Mutational analysis of a nanobody against a DUF2914 protein

The target is a bacterial DUF2914 domain-containing protein, with the sequence: MIILTGEQMFTIIGSMAIEIDEPIKVGAVFSRGEVRPVWFSWKGRQVKIKETAFTWKSREGRAVILHFSVTDGQGLYEVCYNKESLGWRITKSEEQ

The starting nanobody, numbered sequentially along its chain like the target, is: EVQLAESGGGLVEPGGSLRLSCAASGRSISDYAMGWGRQAPGKQRELVATILTSGQIYYVDSVKGRFTISRDNAKNTVYLQMNSLKPEDTAVYYCNANRTSDDGPLLGSWGQGTQVTVSS

This is the structural model for those sequences.
């Protein structure tokens, strides 16, 4: 179930996945008009990305949003990059 | 670079099964995290299943117990076995390959998609 509201779900969706919507700091590589996140900071912790598991694009109005499902080997996270605002957000966390 | 071709989509009744294939060429899939995503009309694309280079597998909750992702490195192919299909599984299904090497494209590679329609 993937539902996001202004009040977001702090729900107990299965044992592991949590839907969120928070700004984060991201270290990323930009090359040839493309971008890849390599680490991010969230809840006082730096997460070093070992693998990108899935990528896709969406639009919000004129803004192109790049989505990255990534893992540090311990959990799976979804982070996204807004090409208009140049901001990064975390949208999903699933640890273990 | 890696090229991906999805196949195996079609029209099926609720409760039915389909097996999607993602044939890769240009590079061995052993270096890639291989995933399936789907996009229904008017909705955002969502991850369905992924198999990492480590062999670790993830599924979205709505398909757990019904869908199985697998890879065959010798055939350079990834599969999605879809059982107990429901109308809400109706979507275009896309294969996505993401590499860990420093020298390739920064965003992953995509196939063209294969339509799955679950309808009575």
């Amino acid at each position: 179930m993937i539902i996001l509201t202004g009040e977001q779900m702090f729900t107990i969706i299965g044992s592991m996945a949590i839907e969120i919507d928070e700004p984060i700091k991201v270290g990323a590589v930009f090359s040839r008009g493309e971008v890849r996140p390599v680490w991010f900071s969230w809840k006082g912790r730096q997460v070093k990305i070992k693998e990108t598991a899935f990528t896709w694009k969406s639009r919000e109005g004129r803004a192109v949003i790049l989505h990255f499902s990534v893992t540090d080997g311990q959990g799976l996270y979804e982070v996204c990059y807004n090409k208009e605002s140049l901001g990064w957000r975390i949208t999903k966390s699933e640890e273990q | 670079e890696v090229q991906l071709a999805e196949s195996g989509g079609g029209l099926v009744e609720p409760g039915g099964s389909l097996r999607l294939s993602c044939a890769a060429s240009g590079r061995s899939i052993s270096d890639y995290a291989m995933g399936w995503g789907r996009q229904a009309p008017g909705k955002q694309r969502e991850l369905v299943a992924t198999i990492l280079t480590s062999g670790q597998i993830y599924y979205v909750d709505s398909v757990k117990g019904r869908f199985t992702i697998s890879r065959d490195n010798a055939k350079n192919t990834v599969y999605l076995q879809m059982n107990s299909l429901k109308p809400e599984d109706t979507a275009v299904y896309y294969c996505n390959a993401n590499r860990t090497s420093d020298d390739g494209p920064l965003l992953g590679s995509w196939g063209q998609g294969t339509q799955v329609t679950v309808s009575s």

All structures and reported effects come from computational prediction rather than from measurement.

The first step is L106F in the binder's CDR3, where leucine rests against the target's Ser31, Glu34, Val35 and Arg36 and hydrogen-bonds to Glu34 through its backbone. On a quick pass, the prediction seems binding-neutral. Phenylalanine keeps these contacts and also reaches Val29, suggesting that the site tolerates a larger hydrophobe without rewarding it. Leucine stays.

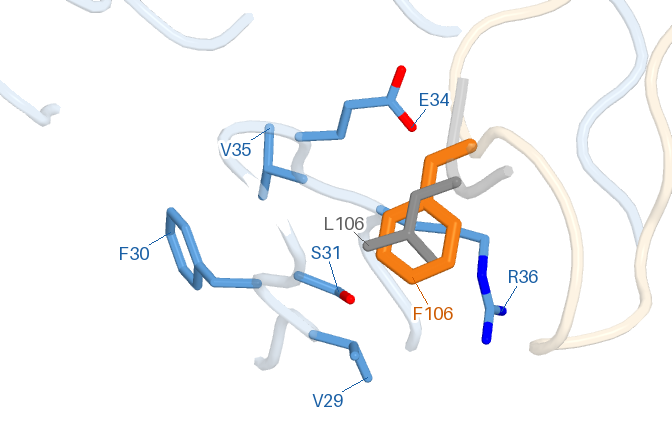
L106F is shown with the old side chain in gray, the new one in orange and target residues, including Val29, Ser31, Glu34 and Arg36, in blue. Dashes in these pictures mark polar contacts in a single prediction; the text goes by what most predictions agree on, which may be fewer bonds.

Y58F removes the hydroxyl from a CDR2 tyrosine that lies against the target's Leu76. In summary, the predicted change is neutral. Phenylalanine contacts both Leu76 and Thr71, so the ring appears sufficient in this setting. The working design keeps tyrosine.

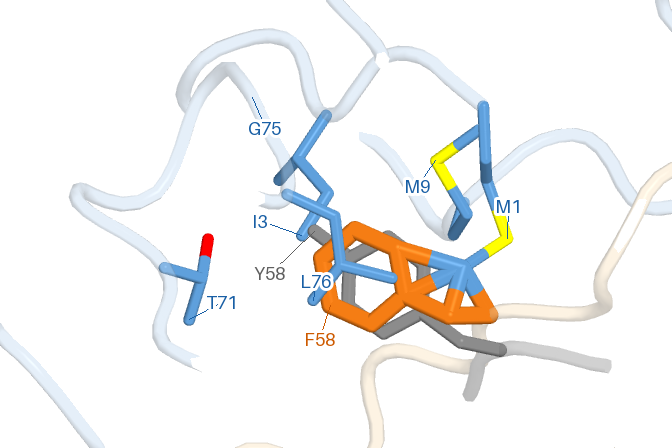
Y58F is shown near target Thr71, Gly75 and Leu76.

L52H alters a CDR2 leucine that covers the target's Glu51 and Ala53. Against the target, this variant is predicted to perform worse than the working design. Histidine keeps both contacts, reaches Thr71 and hydrogen-bonds to Glu51, but binder Asn98 loses its bond to target Thr55. The polar ring may fit less well than leucine, and it is dropped.

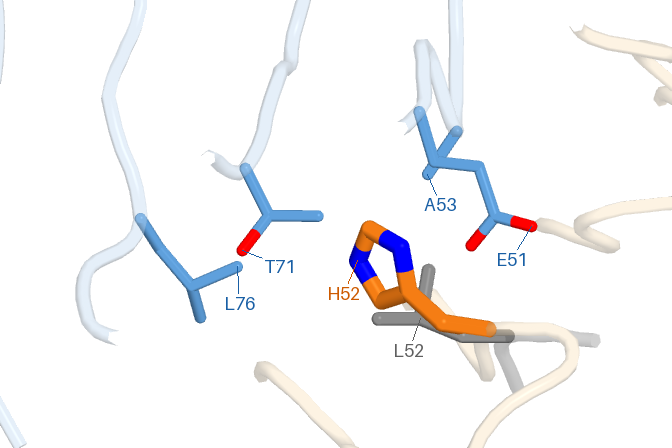
L52H is shown with target Glu51, Ala53, Thr71 and Leu76.

D102G removes a CDR3 aspartate that only grazes the target's Arg36. At first look, predicted binding seems unaffected. Glycine makes no persistent contact, which suggests that the acid contributes little despite the nearby positive charge. The working design is unchanged.

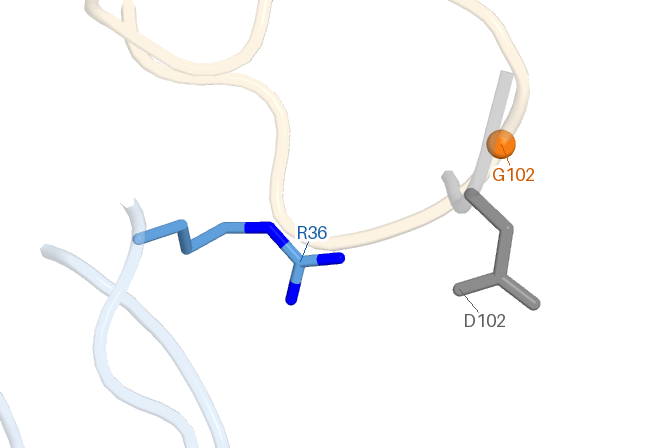
D102G is shown beside target Arg36.

The next step pairs M34V in CDR1 with Q56K in CDR2. The methionine makes no lasting target contact, and the glutamine brushes the target's Gly73 and Gln96. The computed result is an improvement, and both mutations enter the working design. Val34 still lacks a steady contact, Lys56 lightly touches target Gly73 and Gln74, and binder Gln44 leaves target Trp56. These contacts do not explain the gain, and neither mutation can be credited alone.

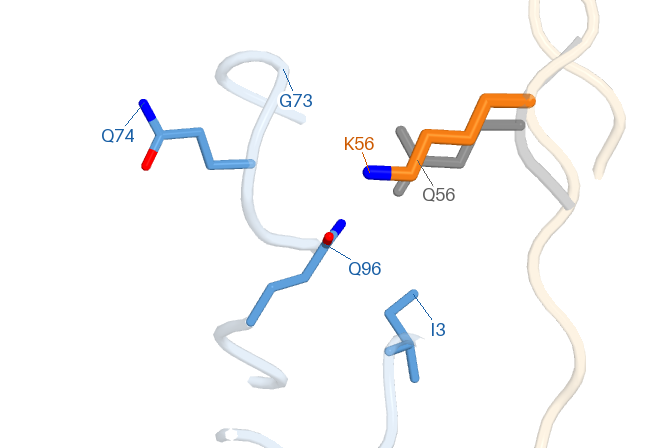
Q56K is shown near target Gly73, Gln74 and Gln96.

N98S shortens a CDR3 asparagine that sits against the target's Thr52. The variant is predicted to fare worse than the working design and is set aside. Serine retains that contact, and others appear elsewhere, including a hydrogen bond from binder Thr50 to the backbone of target Ala53. The contacts offer no clear reason for the decline.

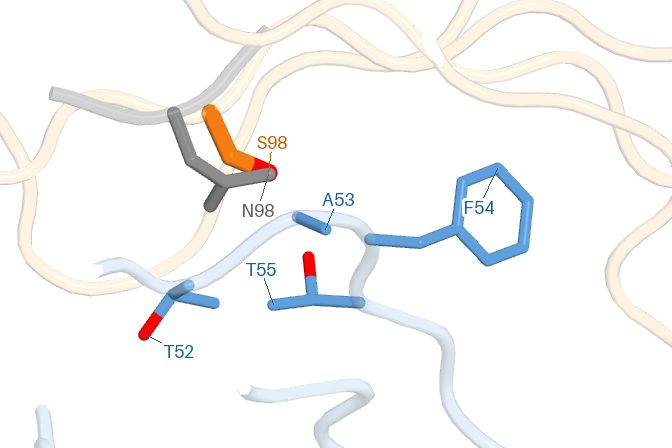
N98S is shown along target residues Thr52 to Thr55.

N96K replaces a CDR3 asparagine that contacts the target's Phe54 and hydrogen-bonds to both the backbone and the side chain of Thr55. A quick reading of the prediction is that it hurts binding greatly, so asparagine stays. Lysine keeps the Phe54 contact and the side-chain bond but loses the backbone bond, while binder Asn98 parts from target Thr52. A short amide can pair with exposed backbone on a strand, a geometry that a long, flexible amine probably cannot reproduce.

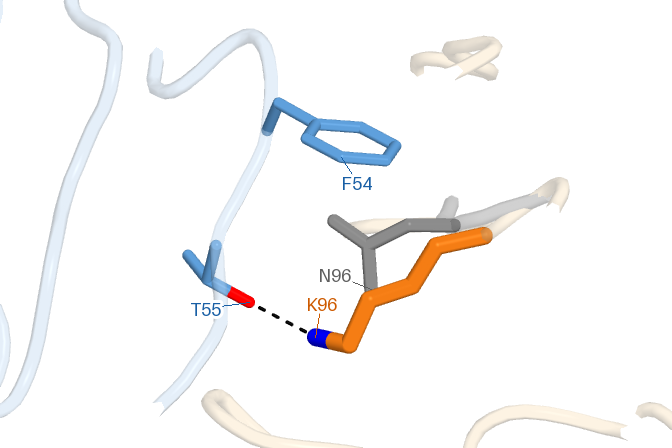
N96K is shown with target Phe54 and Thr55.

L52M and N98D are then made together, replacing the leucine that contacts the target's Glu51, Ala53 and Thr71 and the asparagine against its Thr52. The predicted outcome is a large setback, and neither is kept. Met52 loses Ala53, and Asp98 leaves Thr52 and only skims Thr55. Poorer packing or a new negative charge near the target's Glu51 could be responsible, but the two effects cannot be separated.

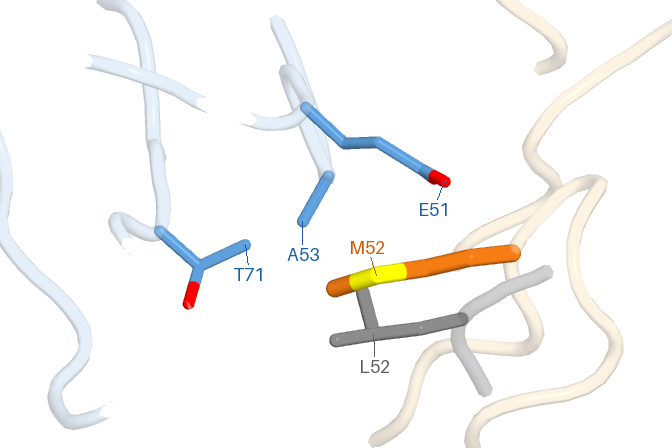
L52M is shown with target Glu51, Ala53 and Thr71.

P105D and L107V both fall in CDR3, where the proline grazes the target's Glu34 and the leucine contacts Glu34 and Phe68. Against the target, the pair is predicted to outperform the working design, and both are carried forward. Asp105 hydrogen-bonds to target Ser31 and forms a salt bridge with Arg32, while Val107 has no steady contact. Binder Thr100 and Gly104 now engage target Arg36, and binder Leu106 trades target Glu34 and Val35 for Thr52. The gain may come from this reseating of the loop, to which either mutation could contribute.

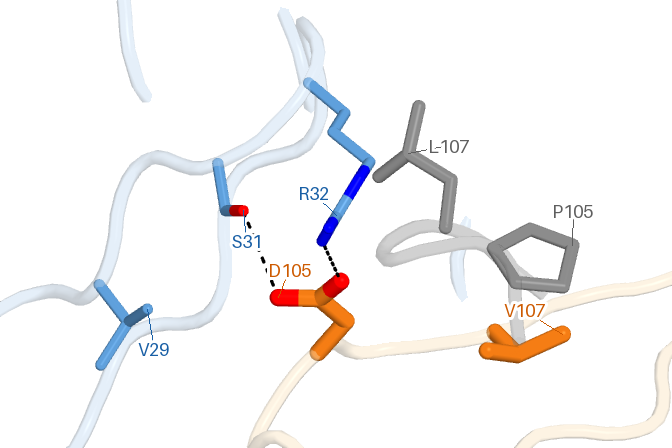
P105D and L107V are shown near target Val29, Ser31 and Arg32, with the old binder laid onto the new pose.

G104D adds a side chain to the CDR3 glycine whose backbone hydrogen-bonds to the target's Arg36. On a quick pass, it seems to hurt predicted binding severely. Asp104 makes no steady contact, binder Thr100 leaves Arg36, and binder Asp105 loses both its bonds to target Ser31 and Arg32. Glycine allows backbone angles that other residues disfavor, and the loop probably depends on that freedom. Glycine is retained.

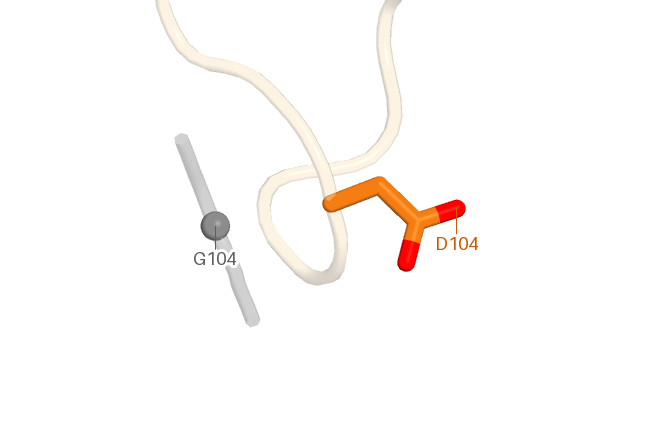
G104D is shown with the old binder laid onto the new pose and no target residue close enough to be drawn.

G35M in CDR1 is combined with Y58L in CDR2. The glycine lightly touches the target's Ala53 and Phe54, while the tyrosine now contacts Leu76 and hydrogen-bonds to Thr71 and the Gly73 backbone. In summary, this is a large predicted setback, and the pair is discarded. The variant cannot be placed reliably on the target, so its contacts are unknown. Methionine may crowd the target strand, or leucine may be a poor substitute for the aromatic ring and its hydroxyl.

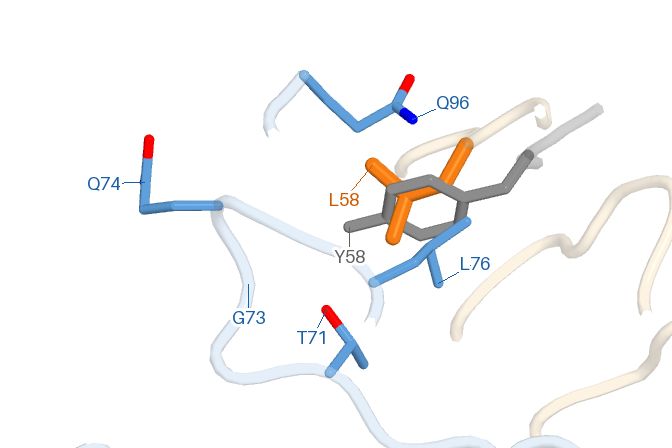
Y58L is shown with target Thr71, Gly73, Gln74, Leu76 and Gln96.

T53K changes a CDR2 threonine that lies against the target's Glu51 and hydrogen-bonds to it through both backbone and side chain. The variant is expected to perform worse than the working design and is not adopted. Lysine keeps only the backbone bond and forms no salt bridge, and binder Asn96 and Trp110 each lose a bond to target Thr55. A well-placed hydroxyl apparently serves Glu51 better than an opposite charge on a long chain.

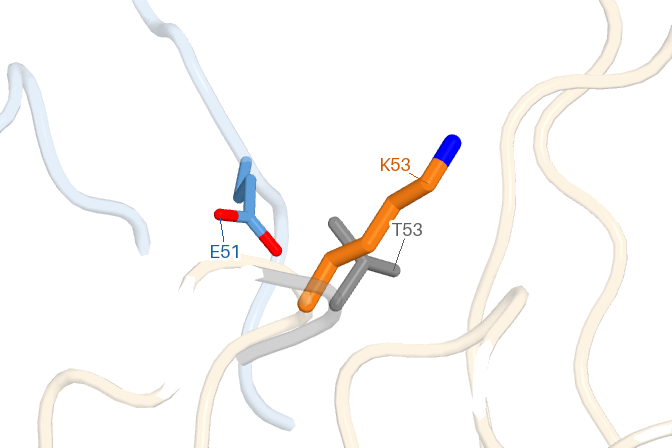
T53K is shown beside target Glu51.

N96I returns to the asparagine that contacts the target's Phe54 and hydrogen-bonds to Thr55. The prediction suggests that it hurts binding, and asparagine again stays. Isoleucine keeps the Phe54 contact, but its side chain cannot form hydrogen bonds, and both links to Thr55 vanish. As with lysine, touching Phe54 seems insufficient without the bond to the target backbone.

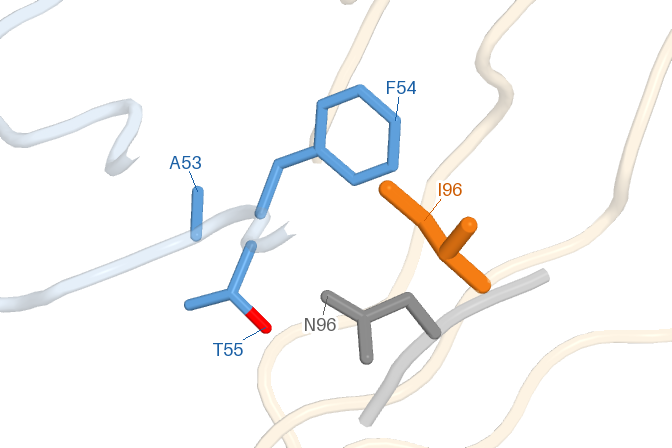
N96I is shown with target Ala53, Phe54 and Thr55.

D105T replaces the CDR3 aspartate that hydrogen-bonds to the target's Ser31 and pairs with its Arg32. The computed outcome is an improvement, and Thr105 joins the working design. Threonine gives up the salt bridge but keeps the Ser31 bond and fits against both Ser31 and Glu34. A small, neutral hydroxyl side chain plausibly suits this spot because it combines bonding with packing and puts no negative charge beside Glu34.

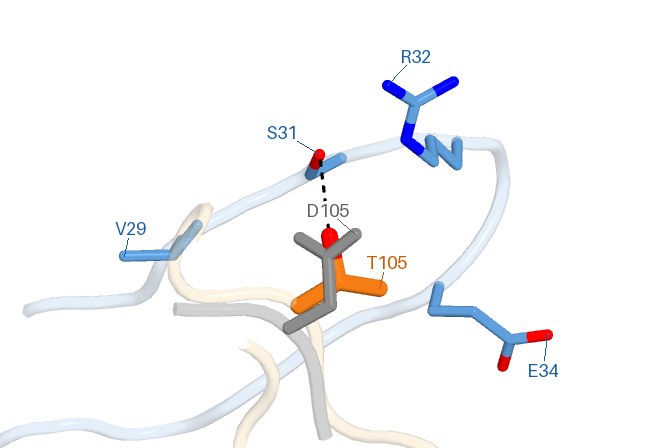
D105T is shown with target Val29, Ser31, Arg32 and Glu34.

S101D and D103E modify a CDR3 serine with no steady target contact and an aspartate that forms a salt bridge with the target's Arg32. Against the target, this variant is predicted to be on par with the working design, which stays as it is. Both new acids pair with Arg32. A second salt bridge may add little because charges exposed to water are already well solvated.

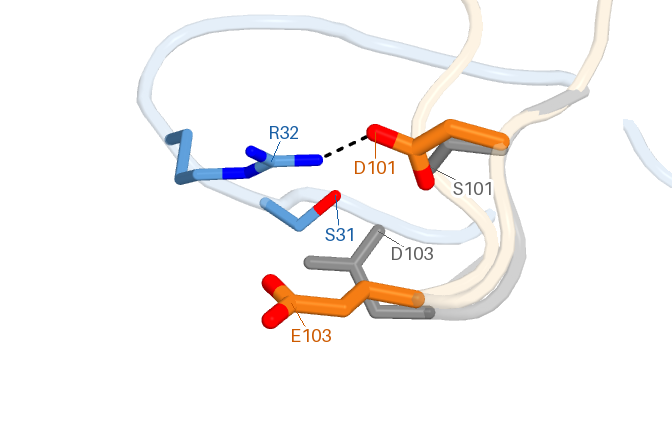
S101D and D103E are shown near target Ser31 and Arg32.

I57T in CDR2 and G108S in CDR3 change two residues that make no lasting target contact. At a glance, the pair seems neutral for predicted binding, and it is not carried forward. Thr57 remains uninvolved, Ser108 hydrogen-bonds to target Thr55, and binder Tyr58 loses touch with target Gln96. The new bond may be too peripheral to matter, or may merely offset that loss.

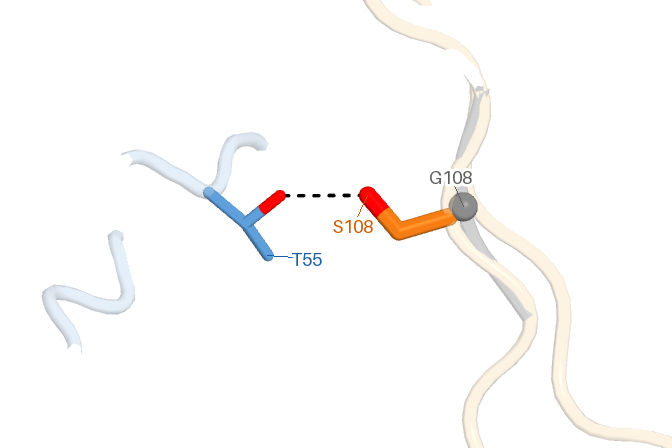
G108S is shown beside target Thr55.

N96Y puts an aromatic ring in place of the asparagine that contacts the target's Phe54 and bonds to the Thr55 backbone. The summary here is a large predicted setback, and tyrosine is rejected. It touches Phe54 but loses the backbone bond, while binder Thr50 leaves target Ala53 and binder Thr105 leaves target Ser31. The bulk may disturb neighboring contacts, and the missing backbone bond is common to all three replacements of Asn96.

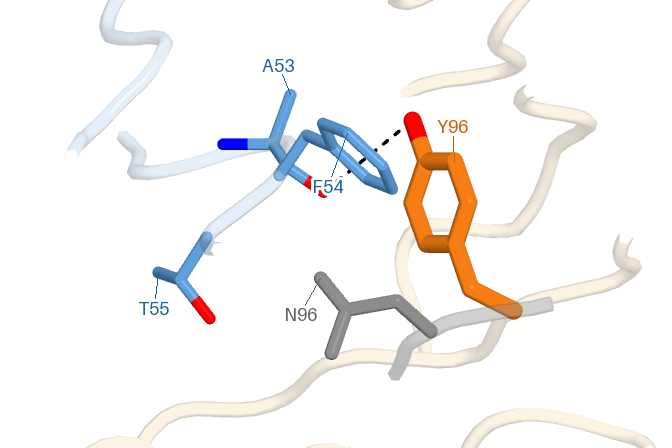
N96Y is shown with target Ala53, Phe54 and Thr55.

V34M restores the original CDR1 methionine, and T105F accompanies it in CDR3. The valine grazes the target's Ala53, and the threonine bonds to Ser31 and contacts Glu34. The variant is predicted to perform far worse than the working design, so neither mutation is kept. Met34 has no steady contact, while Phe105 lies against Ser31 and Arg32 without the hydrogen bond or the Glu34 contact. Losing the hydroxyl is a plausible cause, though the reversion may share responsibility.

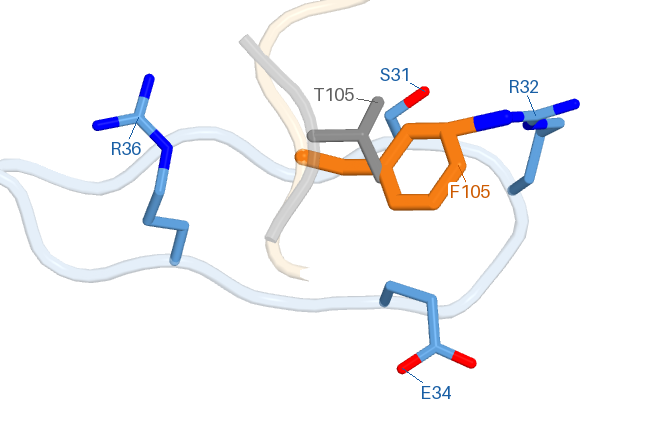
T105F is shown with target Ser31, Arg32, Glu34 and Arg36.

A33V and N98D replace a CDR1 alanine that contacts the target's Glu51 and a CDR3 asparagine that skims Thr52 through Thr55. On a quick pass, the pair seems to hurt predicted binding greatly, and it is dropped. Val33 contacts Ala53 instead, and Asp98 touches and hydrogen-bonds to Thr55, but binder Thr53 loses every link to target Glu51. That loss may explain the decline, whether it arises from valine's bulk or aspartate's charge.

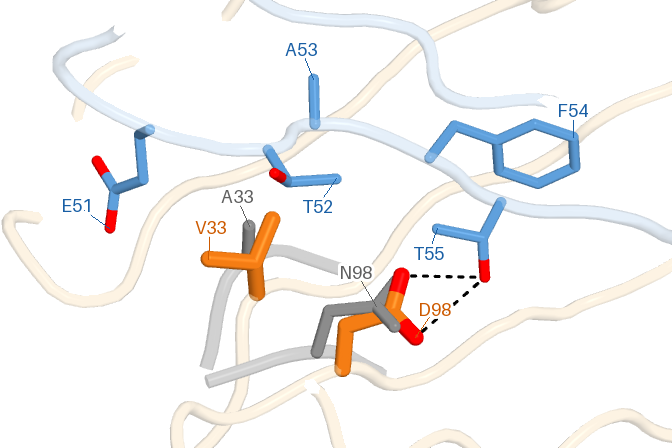
A33V and N98D are shown along target residues Glu51 to Thr55.

The best design overall carries M34V, Q56K, P105T and L107V. It is predicted to bind far better than the starting nanobody, with a confidently modelled interface, and its sequence is: EVQLAESGGGLVEPGGSLRLSCAASGRSISDYAVGWGRQAPGKQRELVATILTSGKIYYVDSVKGRFTISRDNAKNTVYLQMNSLKPEDTAVYYCNANRTSDDGTLVGSWGQGTQVTVSS

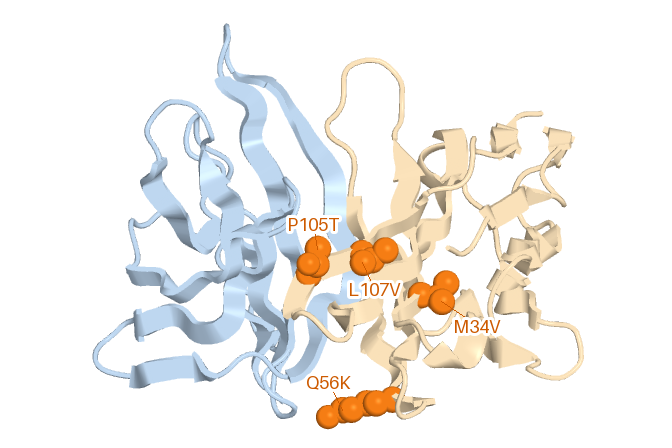
The final complex is shown with the target in pale blue, the binder in pale orange and the side chains that differ from the start as orange spheres.

The predictions favor a binder that closely follows the target strand from Glu51 to Trp56. They prefer the amide of binder Asn96 bonded to the target's Thr55 backbone, the hydroxyl of binder Thr53 at target Glu51, and binder Leu52 over target Ala53. Binder Asn98 and the small Ala33 and Gly35 also seem best left alone, although the evidence for the latter two comes only from paired mutations. The binder's framework residues Gln44, Arg45 and Leu47 cover target Trp56 and Phe54, and an aromatic ring at binder position 58 suits target Leu76.

At the target's Ser31 to Arg36 segment, the predictions favor a CDR3 with glycine at 104 bonding to Arg36, a small hydroxyl side chain at 105 for Ser31, and a hydrophobe at 106. Binder Asp103 already pairs with target Arg32, and a further acid brings no predicted gain. The main things to avoid are replacing Asn96, adding a side chain at 104, and trading short, well-placed hydrogen-bonding groups along the strand for greater bulk or charge.